Q: The target is a transposase IS200-like domain-containing protein from a Clostridiales bacterium.

Target sequence: MLKQRKNIRLRYFDYNSAGAYFVTFCTHNQDNILASFVGAIHESPEMILTDYGIIVDNIIKNLQYQNVSIPYYTVMPNHVHLVIIVNDNVVKNTRSIVSNVIGFIKMNASKQAHKIDENINVWQRGFYDHVIRDENDYISIVEYIQNNPLKWVLDKYYK

Starting minibinder: MSRVDLLAELAEAELIAIMKPHLAAIKRANENPTEETRRAAEEAFKQMIKEYFELREKYGRLAQ

A: Every structure and binding effect here is a model's prediction, not a measurement.

Q: Imagine the binder with only Y52D changed. How would its affinity compare?

A: Predicted affinity is roughly unchanged. On the binder's second helix, aspartate still touches target Y144, as tyrosine did. Binder R56 loses its salt bridge to target E143, but new contacts from binder L55, Y59 and L62 may compensate.

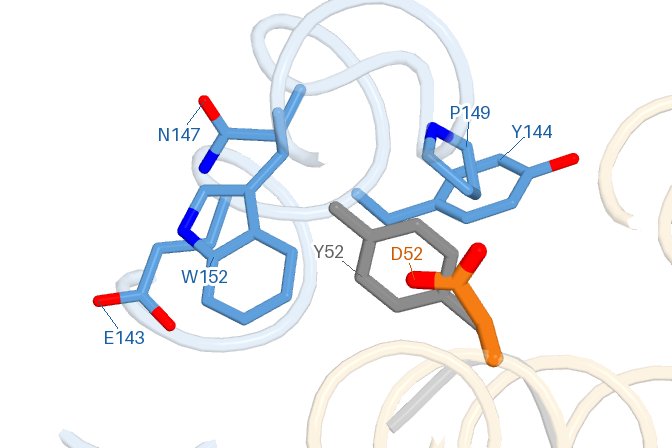
Y52D beside target E143 and Y144, with the old side chain gray, the new one orange and target residues blue. Throughout, dashed lines are the polar contacts of just the one model drawn; some don't hold up in repeat predictions, and the text doesn't count them.

Q: Do R3E and F45L together improve or worsen binding?

A: They greatly worsen predicted binding. Binder position 3 makes no steady contact either way. On the second helix, F45 lies against target F22, Y128, H130 and I141; leucine no longer reaches I141, and the binder's R56 salt bridge also disappears. Poorer filling of this largely aromatic patch is a plausible cause, though neither substitution is tested alone.

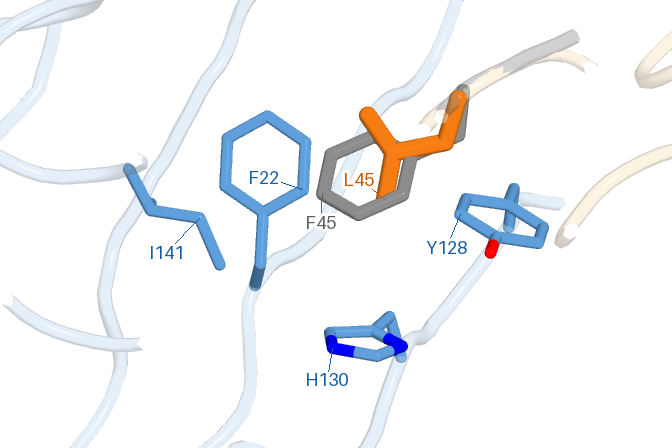
F45L with target F22, Y128, H130 and I141.

Q: Would K27Q, N30D and G60R be a step backward?

A: Yes, a large one: the model finds no reliable binding arrangement. Binder K27 originally leans on target Q124, N30 hydrogen-bonds to Q124 and the R125 backbone, and G60 only grazes target K156. Aspartate lacks asparagine's hydrogen-bond donor, which might matter, but the three effects cannot be separated.

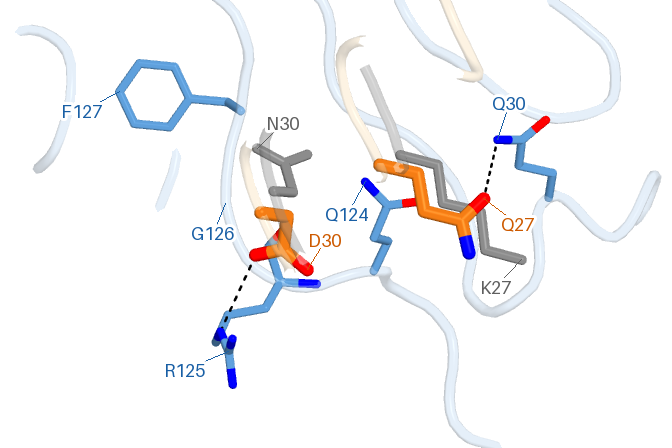
N30D and K27Q near target Q124, R125 and G126.

Q: Do E9I, I26M and F53V weaken the interaction?

A: Yes, severely in the prediction, leaving the binder's placement uncertain. Binder E9 has no steady partner, but I26 rests on target T24 and Y128, and F53 on target S140 and E143. Flexible methionine and small valine may fit those surfaces poorly.

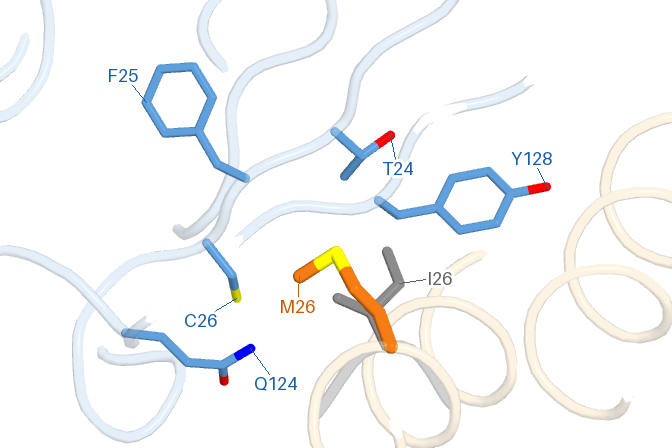
I26M near target T24 and Y128.

Q: Rate E12K with A41Y.

A: Most likely very harmful, as no convincing complex is predicted. Binder E12 only brushes target F37, while A41 sits against target Y128. Tyrosine could be too bulky there, although the charge reversal at 12 may also contribute.

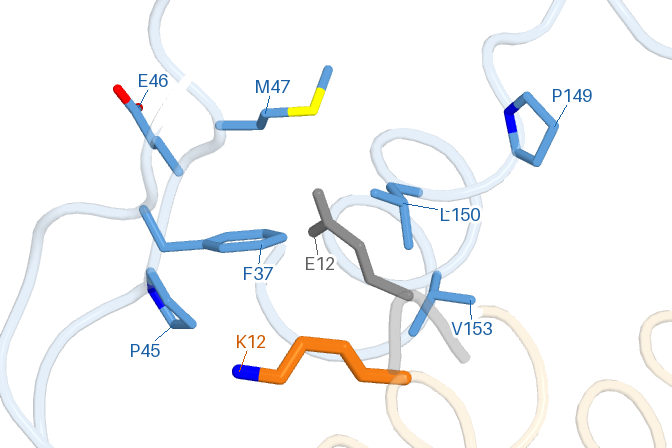
E12K near target F37 and P149.

Q: Should the combination of L23P, R38M and F53V be avoided?

A: Yes, predicted binding drops sharply, with no dependable docking. Binder L23 normally touches target H79 and makes a backbone hydrogen bond with target Q30, and proline could distort the first helix there. Binder R38 has no steady contact to lose. F53V again removes a ring beside target S140 and E143, but its share is unknown.

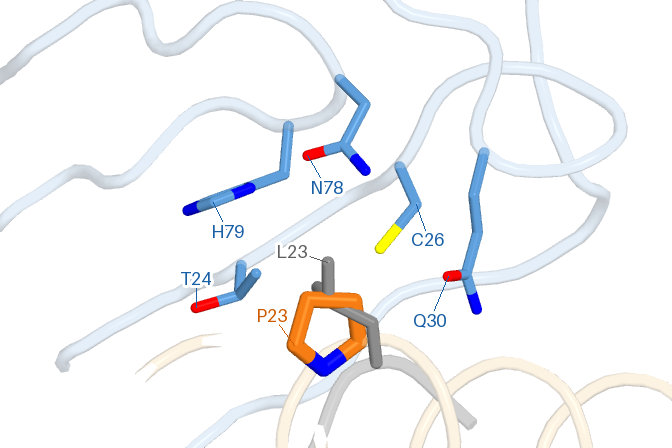
L23P near target Q30 and H79.

Q: How would affinity compare with E9S and A11L?

A: It is predicted to be comparable. Binder position 9 stays free of steady contacts, while leucine at 11 reaches target P149 and L150, which alanine does not. The added hydrophobic contact brings no evident gain, so the starting design remains the current lead.

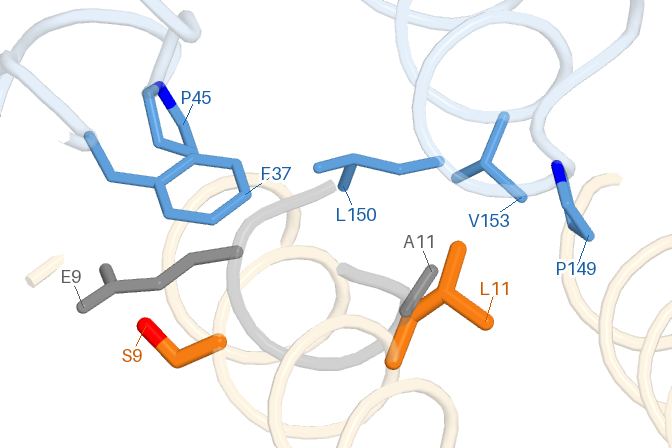
A11L and E9S near target P45, P149 and L150.

Q: Does H22F help or hurt?

A: It improves predicted binding and becomes the current lead. Histidine on the binder's first helix touches target Y128; phenylalanine keeps that contact and adds target T24, though binder M19 leaves target M76. A larger, nonpolar ring probably covers this strand surface better.

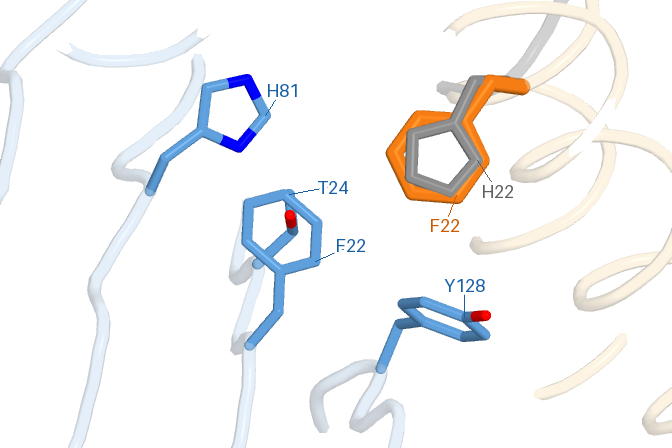
H22F with target T24 and Y128.

Q: Would A63F set the binder back?

A: No, the prediction is more like standing still. Near the binder's C-terminus, alanine skims target K156 and Y157. Phenylalanine meets target V153 and Y157, with a backbone hydrogen bond to the latter. These contacts may be too peripheral to matter, and the substitution is not kept.

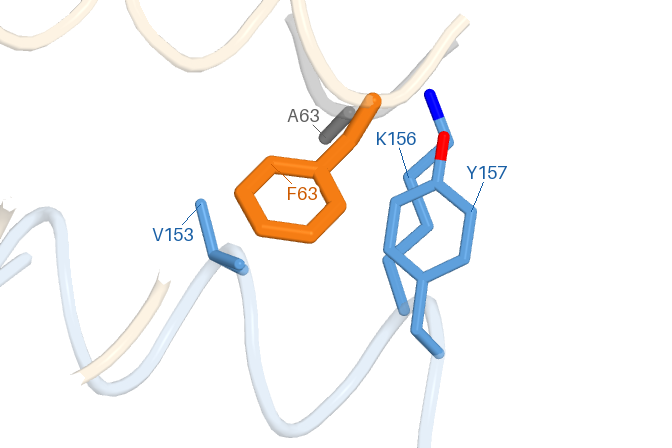
A63F near target V153, K156 and Y157.

Q: Do E12N, K27R and N30Y loosen the complex?

A: Yes, the modelled interaction weakens. Binder N12 gains a closer contact with target F37, but R27 only grazes target Q124, where lysine rested. Binder Y30 still touches target R125 but loses asparagine's hydrogen bond to its backbone and the G126 contact. A poorer grip on this loop may be responsible.

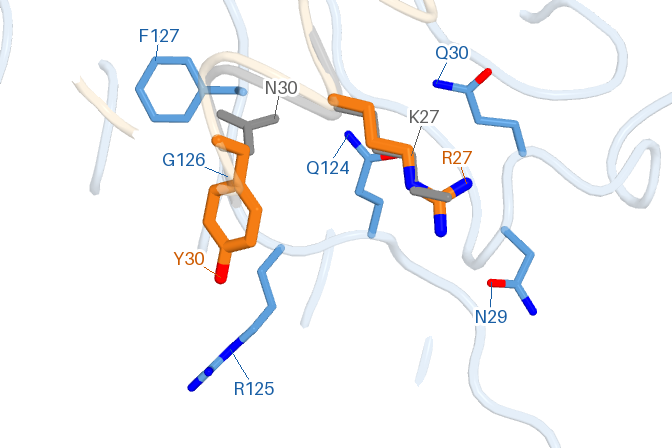
N30Y and K27R near target Q124, R125 and G126.

Q: How do you rate D5E with R56K?

A: Beneficial, most likely, and both join the current lead. Binder position 5 trades a hydrogen bond to target Y158 for contacts with target E43 and S44, while binder V4 gains target V153 and L154. Lysine at 56 preserves arginine's salt bridge to target E143 and contact with W152. The visible change is mainly near the binder's N-terminus, but neither substitution can be credited alone.

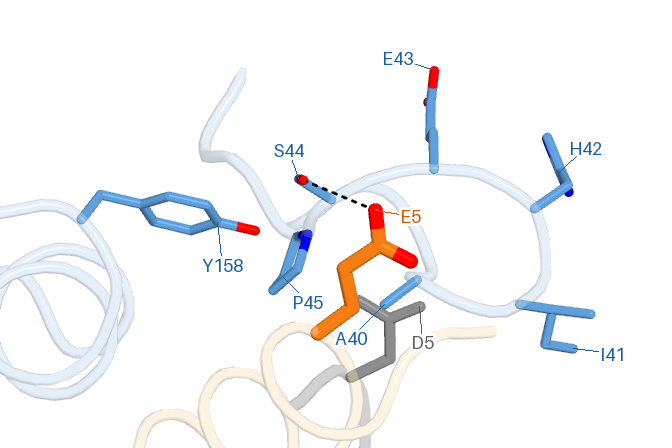
D5E near target E43, S44 and Y158.

Q: Should I16E be avoided?

A: Not necessarily; it is predicted to be neutral. Isoleucine on the binder's first helix touches target F37, whereas glutamate has no steady partner. That hydrophobic contact seems dispensable, or is offset by small shifts elsewhere. The current lead keeps isoleucine.

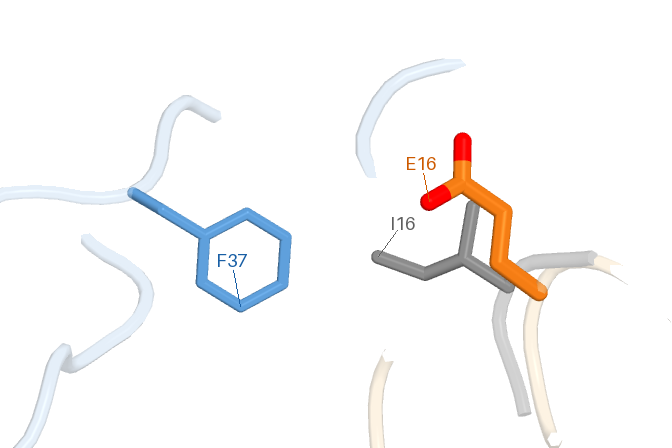
I16E beside target F37.

Q: Imagine the current lead with L23N and K56D. How does affinity compare?

A: Predicted affinity is far lower, and the binder finds no trustworthy position. Asparagine replaces a greasy side chain against target H79, and aspartate puts a negative charge where lysine paired with target E143. Either could be damaging.

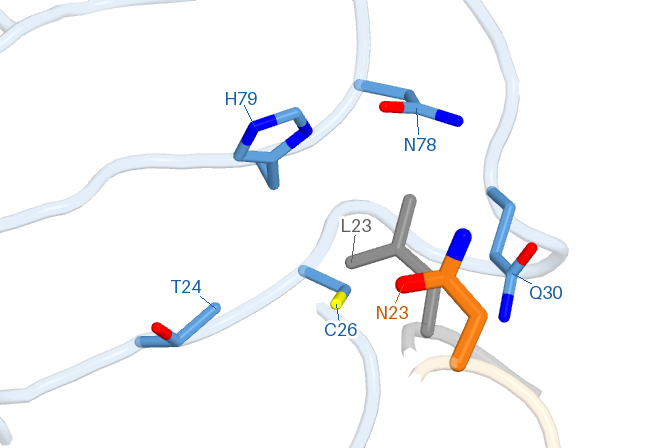
L23N near target Q30 and H79.

Q: Do A11W, M19T and Y52L improve or worsen binding?

A: They worsen it greatly in the model. Binder W11 gains target L150 and V153 but loses W152, and T19 gives up methionine's contacts with target M76 and Y144. In the current lead, Y52 hydrogen-bonds to the target E143 backbone and touches Y144, N147 and W152; leucine retains only Y144. Thinner coverage around Y144 may explain it, though Y52D was tolerated in the starting design.

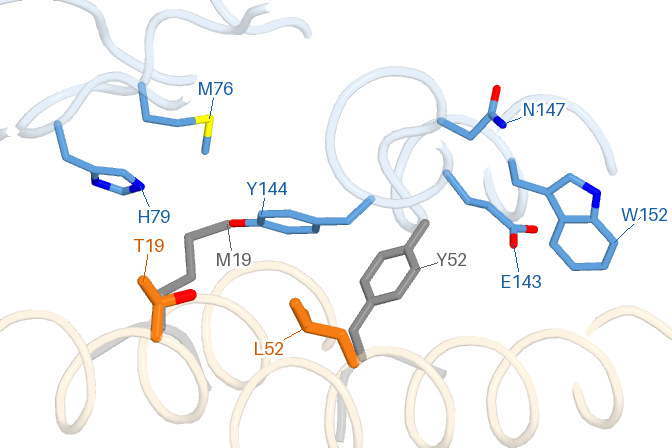
Y52L and M19T near target M76, E143 and Y144.

Q: Would E12Q, M19Q and I26V be a step backward?

A: No, a predicted step forward, and this variant becomes the current lead. Binder Q12 keeps glutamate's contacts with target F37 and P149. Binder Q19 swaps methionine's packing for a hydrogen bond to target Y144, and V26 keeps target Y128 but loses T24. The new bond may help, since glutamine reaches farther than threonine, but it is not tested alone.

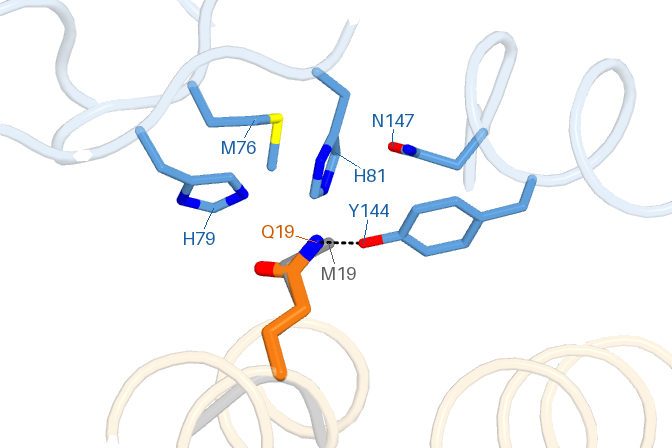
M19Q near target M76 and Y144.

Q: Do F22P and A41T weaken the interaction?

A: Yes, drastically, with no credible complex predicted. Proline removes the binder's ring from target T24 and Y128 and may kink the helix. Threonine at 41 adds branched bulk where alanine meets that same Y128.

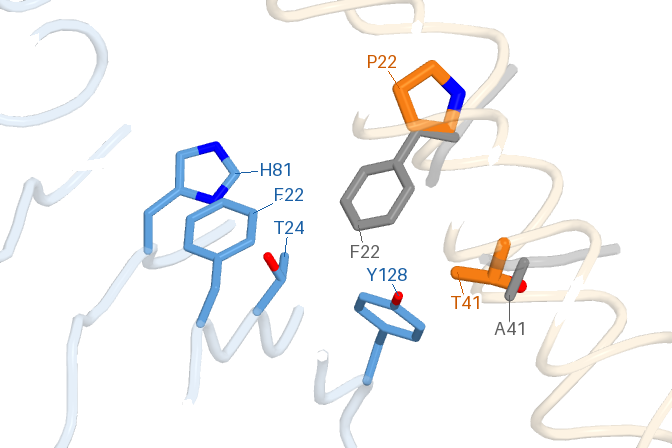
F22P and A41T near target T24 and Y128.

Q: Which design comes out best overall?

A: The one carrying D5E, E12Q, M19Q, H22F, I26V and R56K, which is predicted to bind far better than the start, with a confidently modelled interface.

Final binder: MSRVELLAELAQAELIAIQKPFLAAVKRANENPTEETRRAAEEAFKQMIKEYFELKEKYGRLAQ

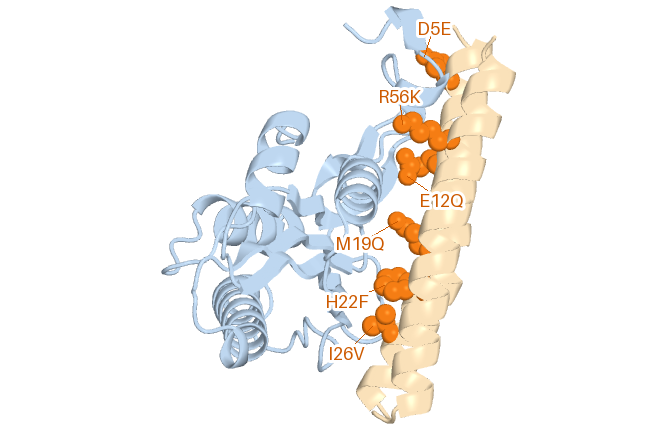
The final complex, with the target pale blue, the binder pale orange and side chains that differ from the start as orange spheres.

Q: What does this target want from a binder?

A: The predictions favor nonpolar coverage of the strand surface around target Y128: phenylalanines at binder 22 and 45, a compact branched residue at 26 and alanine at 41, with leucine at 23 against target H79. Only the preference at 22 rests on a lone substitution.

Around that patch, they favor binder N30 and K27 at the target's Q124–G126 loop, glutamine at 19 bonding to target Y144, and F53 and a positive residue at 56 beside target E143. Binder E5 and Q12 also belong to improved variants.

Extra hydrophobic contact at binder 11 or 63 shows no predicted gain. Judging from combined substitutions, the things to avoid are proline within the first helix, bulk at 41, smaller side chains at 45 or 53, replacing N30, and a negative charge facing target E143.